# Editing a minibinder against a Pseudomonas CHRD domain-containing protein

Target sequence: MPMKLTLVRSSLTIAALAALSLTGPVAAQETPADNATHGSHAGKEAMAPQPLGGIKLSAALTGPVETPKGDPDGTGQFAARLNPGHSQLCYTLTSAMIAAPTAAHIHVGKAGEAGPPVLPLQAQTTSETCVAIAKELADKILAEPAGYYVNVHNAEFPGGAIRAQLKKG

Starting binder sequence: MKFTKKELKEKILYLAENGLADAFLNFVWEKTGKWPDGDFSETFIEFKASDEYKKAKEEYRKERERKLRAQ

Computed backbone of the complex, before any changes:
């Protein structure tokens, strides 16, 4: 009868983490995020709701365009509004037909190239999520969206399961 | 020591469940200029011994404590 340890392991830490992502309503009651001193790493932490507006960005993610090639069946959608004047990116990121996401980013890099991350994202969202972004980075992205890509990592494709270059609209 | 493919996937899932996924991916990029592909056993072992790992674990511990107090 000593199977109690298994129940403790499975209880939960996994389920609790999933629930936390679902509760991302408005700003968390704690606002840890005045540490946006690193523009490229400021993302991921939620910000207070921001004014409407910003310039729309989108990307339709697939696996074969990842470098190295990602999940041949995977798809995803990124939709965002980027406001350099408020140092804010608000977005949704969803995926289908891939193993559970473990991380996501905006990277600098042209199509067909791998590049470093410049902004961490929530790997999947259930509603619009807003994060801090340095104004300089936001301006660079808007000047050349196709020089940046969004991707999603998972355990099957730790280097990236799906990706797409950013575009305005 | 090398991990099997199954073990490597379990390491990625463990990192994600413990708030360490971004720290590991950043560590791999900083050390190699590449994303993890294939057998990243050595880089994972180096990460676990790194200051980046210690810092990320402590940040996760503090965040969990904040959430438990708030919830």
């Amino acid at each position: 009868m000593p199977m109690k340890l298994t129940l403790v392991r499975s209880s939960l830490t996994i389920a609790a983490l999933a629930a936390l992502s679902l509760t991302g309503p408005v700003a968390a009651q704690e606002t840890p995020a005045d540490n946006a001193t690193h523009g490229s790493h400021a993302g991921k932490e939620a910000m207070a709701p921001q004014p409407l507006g910003g310039i729309k960005l989108s990307a339709a993610l697939t696996g074969p365009v990842e470098t190295p090639k990602g999940d041949p069946d995977g798809t995803g959608q990124f939709a965002a509004r980027l406001n350099p004047g408020h140092s804010q990116l608000c977005y949704t990121l969803t995926s289908a037909m891939i193993a559970a996401p473990t991380a996501a980013h905006i990277h600098v890099g042209k199509a067909g190239e791998a590049g470093p991350p410049v902004l961490p994202l929530q790997a999947q969202t259930t509603s619009e999520t807003c994060v801090a972004i340095a104004k300089e980075l936001a301006d660079k992205i808007l000047a050349e969206p196709a020089g940046y890509y969004v991707n999603v990592h998972n355990a099957e494709f730790p280097g990236g399961a799906i990706r797409a270059q950013l575009k305005k609209g | 020591m090398k991990f099997t493919k199954k073990e490597l996937k379990e390491k990625i899932l463990y990192l994600a469940e413990n708030g360490l996924a971004d720290a590991f991916l950043n560590f791999v990029w900083e050390k190699t200029g590449k994303w993890p592909d294939g057998d990243f056993s050595e880089t994972f072992i180096e990460f676990k011994a790194s200051d980046e790992y210690k810092k990320a674990k402590e940040e996760y511990r503090k965040e969990r404590e904040r959430k438990l107090r708030a919830q």

Our target was a CHRD domain-containing protein from Pseudomonas sp., and our binder was a 71-residue miniprotein. The site combined target strand residues, including Thr102, His105, His107 and His153, with loops around Lys44, Pro68, Ala114 to Pro117 and Asn154 to Gly159. The binder faced it with its first two helices and the following loop.

Every gain, loss or tie here, like every structure, was computed rather than measured. Each variant was compared with the parent, meaning the best design up to that point, and all edits were in the binder.

## Leu25 to Phe

Binding-wise, the Leu25 to Phe variant was predicted to be severely impaired. Leu25, in helix 2, had rested against target His153, and with phenylalanine there the binder could not be placed reliably. The rigid ring may have been too bulky.

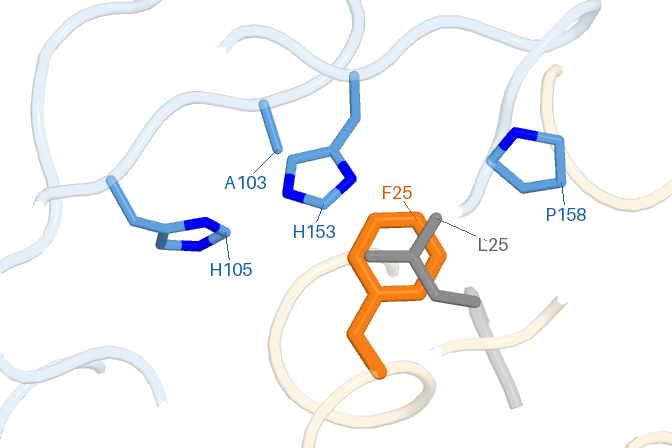
Leu25 to Phe, with the old side chain gray, the new one orange, and target Ala103, His105, His153 and Pro158 blue. Here and below, any dashes link polar atoms that lie close in one sampled model; a bond that most other predictions lack is treated as absent in the text.

## Ala16 to Leu

As for Ala16 to Leu, the design ended up binding far worse in the prediction. This helix 1 alanine had sat against target Thr102. Leucine left no trustworthy complex, suggesting room for a methyl group and little more.

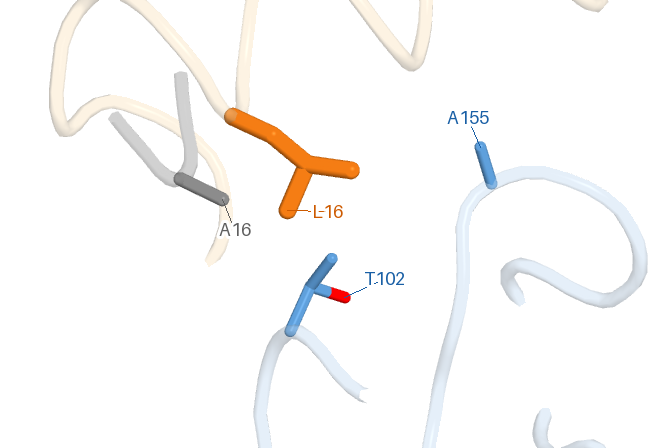
Ala16 to Leu beside target Thr102 and Ala155.

## Ile12 to Phe and Trp35 to Ala

Together, Ile12 to Phe and Trp35 to Ala left predicted potency about level with the parent, which was retained. In helix 1, Phe12 kept target Ala155 and Pro158 but traded Thr102 for His153 and Asn154. In the loop, Trp35 had covered target His107, Pro116, Pro117 and Gly159 and hydrogen-bonded to the Gly115 backbone, whereas alanine only grazed Gly159. The binder shifted, and its Pro36 settled against target Gly159. Gains may have offset losses, but neither edit was tested alone.

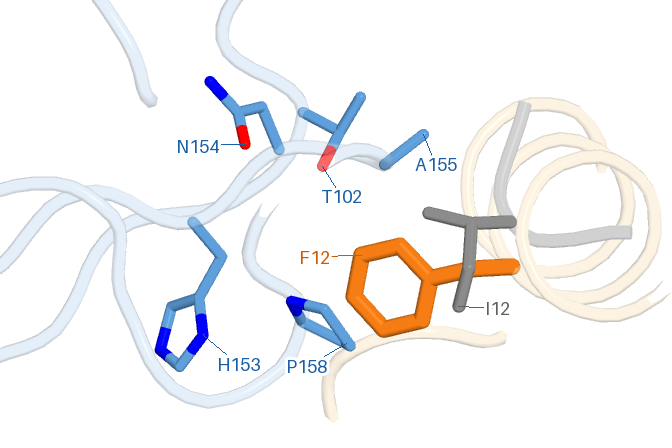
Ile12 to Phe among target Thr102, His153, Asn154, Ala155 and Pro158.

## Glu17 to Gln

In the model, Glu17 to Gln made the binder about as sticky as before, and it was not kept. The binder moved, but neither the acid nor the amide at this helix 1 position held a steady contact with the target.

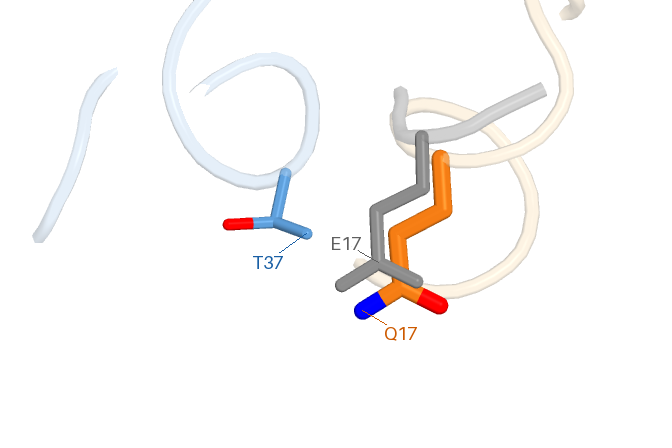
Glu17 to Gln near target Thr37, with the old binder overlaid on the new pose.

## Asp22 to Phe

Under Asp22 to Phe, the computed interface became much weaker. Asp22, in helix 2, had formed a salt bridge with target Lys44 and a hydrogen bond to target His105. A phenyl ring could supply neither, and no convincing arrangement emerged.

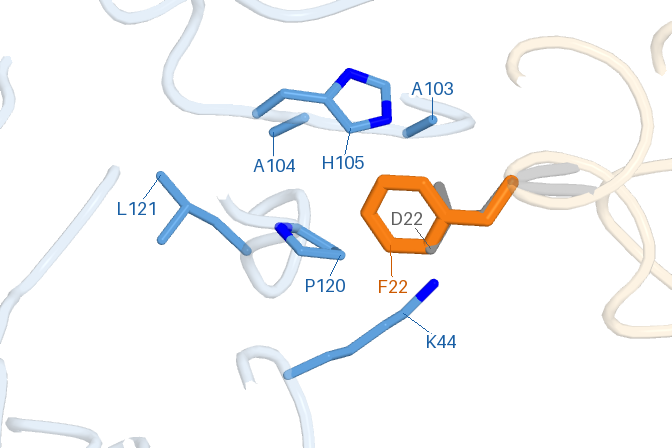
Asp22 to Phe, overlaid on the earlier pose, near target Lys44, His105 and Pro120.

## Asp22 to Trp

Predicted binding was also badly impaired for Asp22 to Trp, and the binder's placement was uncertain. Tryptophan lacked the negative charge for target Lys44 and was probably a poor substitute for a compact carboxylate beside target His105.

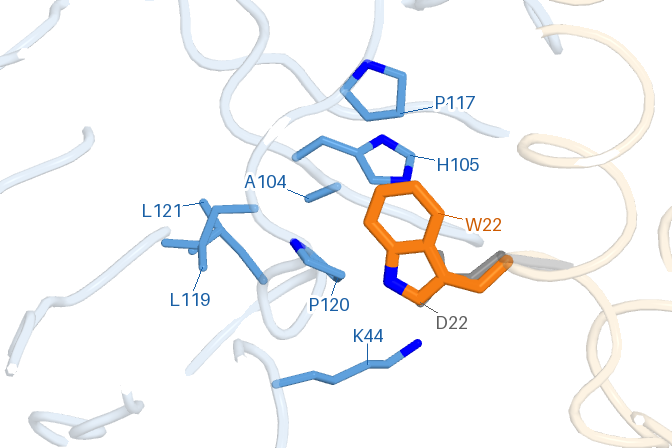
Asp22 to Trp, overlaid on the earlier pose, near target Lys44, His105, Pro117 and Pro120.

## Lys9 to Glu and Tyr60 to Lys

With Lys9 to Glu and Tyr60 to Lys, the design ended up binding better in the model and became the parent. Position 9, in helix 1, still lay against target Ala155 and Glu156 but lost its salt bridge to the latter. Position 60, in helix 4, had no lasting target contact before or after. The binder shifted, but these contacts did not explain the gain, and neither edit could claim it alone.

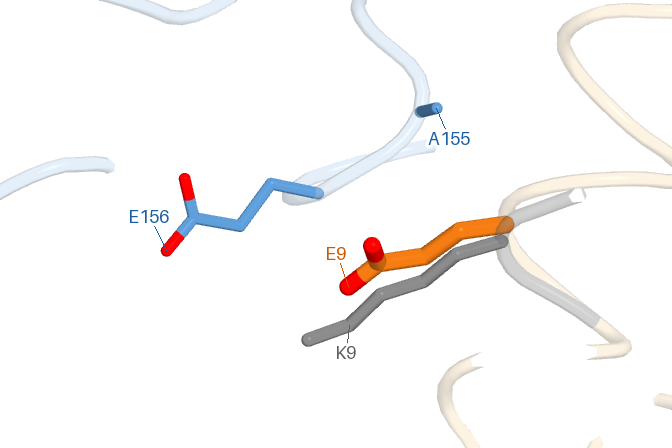
Lys9 to Glu beside target Ala155 and Glu156.

## Leu13 to Tyr

Leu13 to Tyr was predicted to render the binder less potent than its new parent. Both side chains reached from helix 1 to target Ala155, though the pose changed. The larger, more polar tyrosine found no new partner and perhaps suited that small nonpolar contact less well.

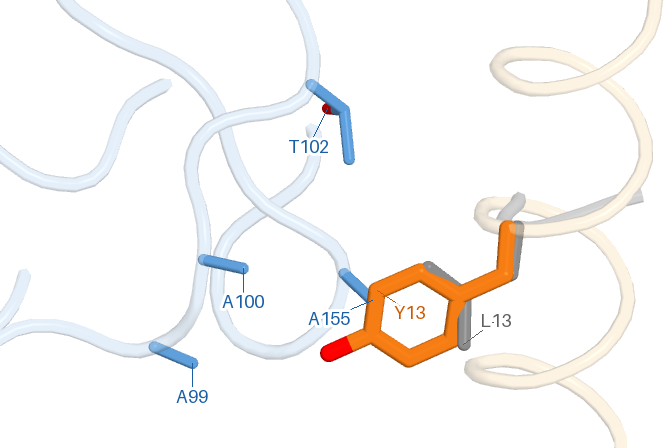
Leu13 to Tyr near target Ala99, Ala100, Thr102 and Ala155, with the old binder overlaid on the new pose.

## Asp22 to Glu

Asp22 to Glu made the modelled binder far less sticky, leaving no dependable complex. Glutamate kept the charge and added just a methylene group. That suggested the bonds to target Lys44 and His105 depended on reach and geometry, so charge alone was not enough.

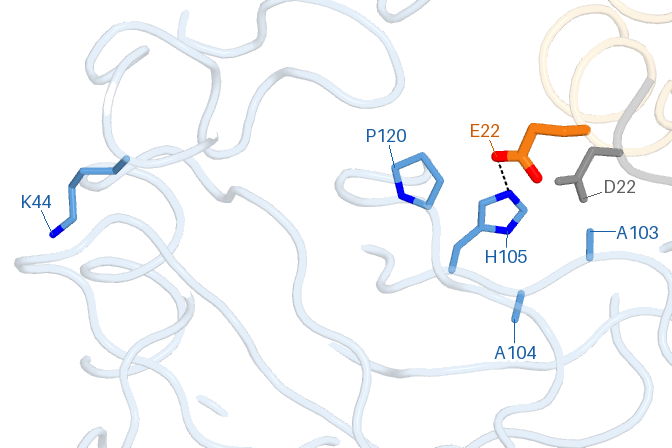
Asp22 to Glu near target Lys44, His105 and Pro120.

## Leu25 to Ile and Glu59 to Phe

Under Leu25 to Ile and Glu59 to Phe, the predicted interface weakened sharply, and both edits were dropped. Leu25 had touched target His153, while Glu59, in helix 4, had no steady partner on the target. With no reliable structure to inspect, the loss could not be assigned to either.

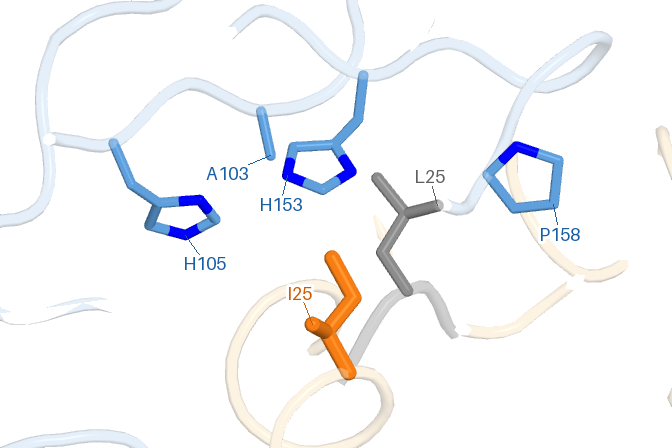
Leu25 to Ile near target Ala103, His105, His153 and Pro158.

## Ala16 to Leu on the Glu9, Lys60 parent

Binding-wise, Ala16 to Leu was computed to be heavily impaired on this parent too. Enlarging the alanine against target Thr102 again left the binder without a credible position, supporting the idea of a tight fit.

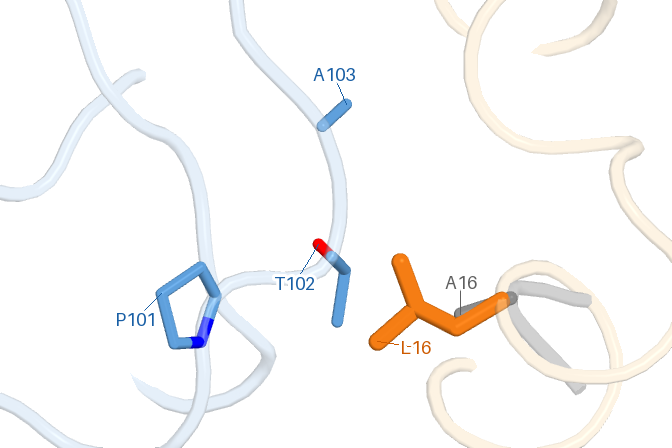
Ala16 to Leu, overlaid on the earlier pose, beside target Pro101, Thr102 and Ala103.

## Trp35 to Met

As for Trp35 to Met, the design ended up with better predicted binding, and the edit was carried forward. Tryptophan had spread over target His107, Gly115, Pro116, Pro117 and Gly159, with a hydrogen bond to the Gly115 backbone. Methionine touched only Gly159, so contacts alone did not account for the gain. A slimmer, flexible side chain may have let the binder settle more comfortably as it shifted.

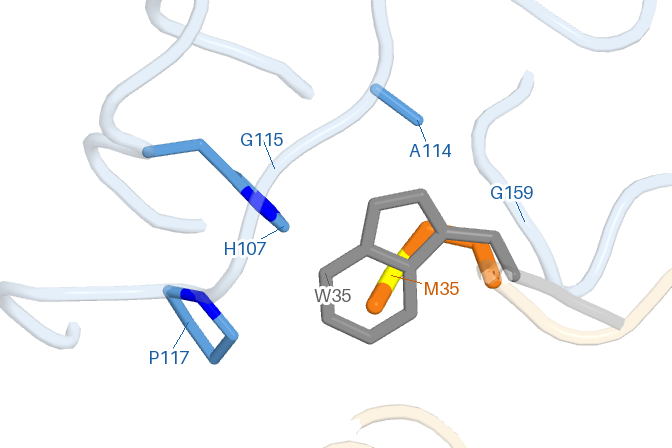
Trp35 to Met near target His107, Gly115, Pro117 and Gly159, with the old binder overlaid on the new pose.

## Asp22 to Ser and Trp29 to Phe

Asp22 to Ser with Trp29 to Phe was predicted to leave the binder far less potent, with no well-defined complex. In this parent, Asp22 hydrogen-bonded to target His105, and Trp29, also in helix 2, lay across target Ala114, Gly115 and Pro116. Both replacements were smaller and might have fallen short of those partners, but their effects could not be separated.

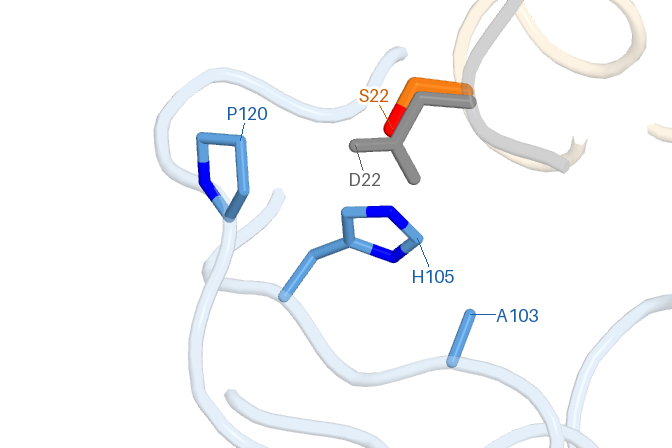
Asp22 to Ser, overlaid on the earlier pose, near target Ala103, His105 and Pro120.

## Leu25 to Ile

On its own, Leu25 to Ile rendered the modelled binder stickier, and this variant became the parent. Isoleucine kept target His153 and added His105, while the binder shifted and its Met35 reached target His107. Branching nearer the backbone apparently suited these strand histidines. The earlier loss with isoleucine might have reflected Glu59 to Phe, or the tryptophan then at position 35.

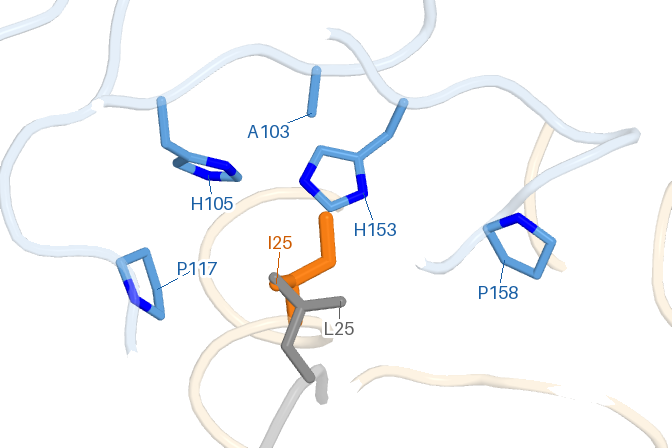
Leu25 to Ile among target Ala103, His105, Pro117, His153 and Pro158.

## Pro36 to Ala and Phe40 to Tyr

Under the loop edits Pro36 to Ala and Phe40 to Tyr, the computed interface became weaker. Pro36 had leaned on target Pro158 and made a backbone-to-backbone hydrogen bond with Gly159, whereas alanine merely brushed target Pro68. Tyr40 kept phenylalanine's contact with target Pro158 and added a hydrogen bond to the Gly159 backbone.

As the binder moved, its Ala21 and Trp29 gained target Thr102 and Pro117, respectively, while its Ile12, Met35 and Asp37 lost target Thr102, His107 and Pro68. Proline's rigidity may have organized the loop, though the pair did not isolate it.

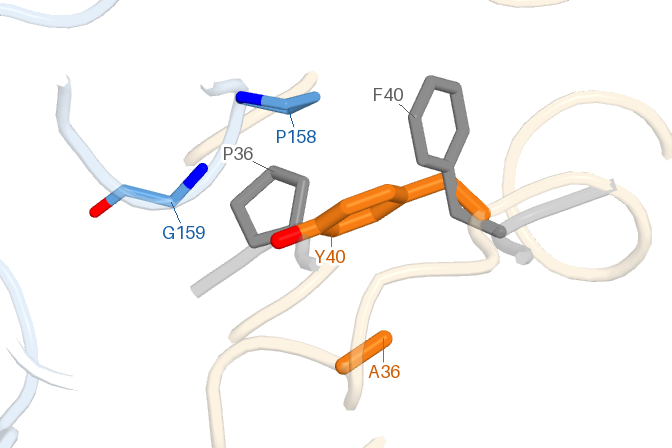
Pro36 to Ala and Phe40 to Tyr beside target Pro158 and Gly159, with the old binder overlaid on the new pose.

## Glu59 to Gly

Predicted binding was essentially unchanged for Glu59 to Gly, so the parent stayed. The pose moved, but neither residue steadily engaged the target from helix 4, which probably explained the tolerance.

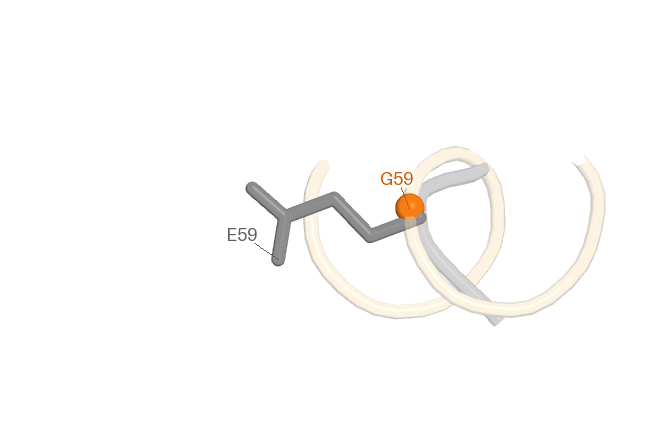
Glu59 to Gly, with the old binder overlaid on the new pose and no target residue close enough to draw.

## Ile25 to Tyr

With Ile25 to Tyr, the design ended up binding worse in the prediction. Tyrosine kept target His105 and His153 and even added Ala103 as the binder shifted. Taken with the phenylalanine result, this suggested that an aromatic ring fitted poorly here despite its extra reach.

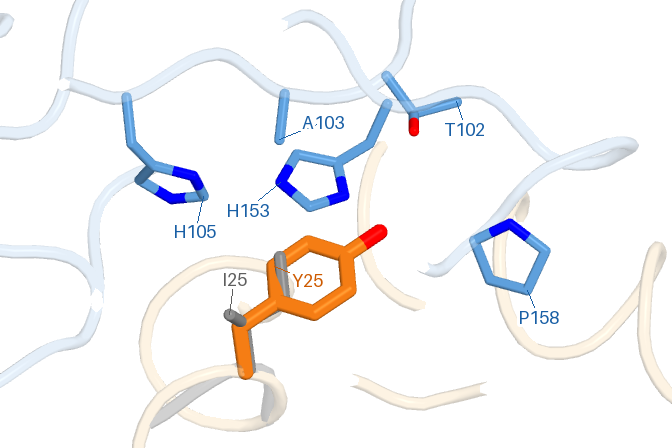
Ile25 to Tyr near target Ala103, His105 and His153, with the old binder overlaid on the new pose.

## Lys9 to Glu, Leu25 to Ile, Trp35 to Met and Tyr60 to Lys combined

The best design carried these four edits. It was predicted to bind far better than the start, with a confidently modelled interface.

Final sequence: MKFTKKELEEKILYLAENGLADAFINFVWEKTGKMPDGDFSETFIEFKASDEYKKAKEEKRKERERKLRAQ

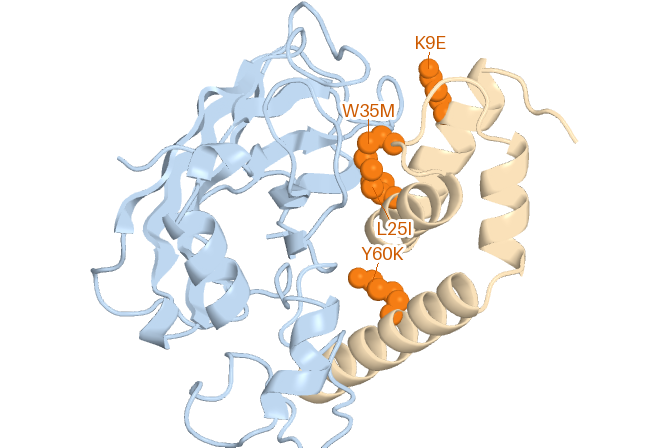
The final complex, with the target pale blue, the binder pale orange and the side chains that differ from the start as orange spheres.

So what did this target want? In binder helix 2, the predictions favored a short acid, Asp22, facing target Lys44 and His105, and a branched aliphatic residue, Ile25, against target His105 and His153. In helix 1, they favored a small Ala16 at target Thr102 and leucine over tyrosine at position 13, with nonpolar Ile12 alongside. Glu9 and Lys60 were supported only as a pair.

Against the target's loops, the favored binder kept Trp29, Pro36 and Phe40, although these were changed only in paired edits, and it preferred methionine to tryptophan at position 35. Binder Glu63 remained near target Glu45, a possible repulsion that went untested. The predictions argued against replacing Asp22, even with glutamate, crowding position 16, or placing an aromatic ring at position 25.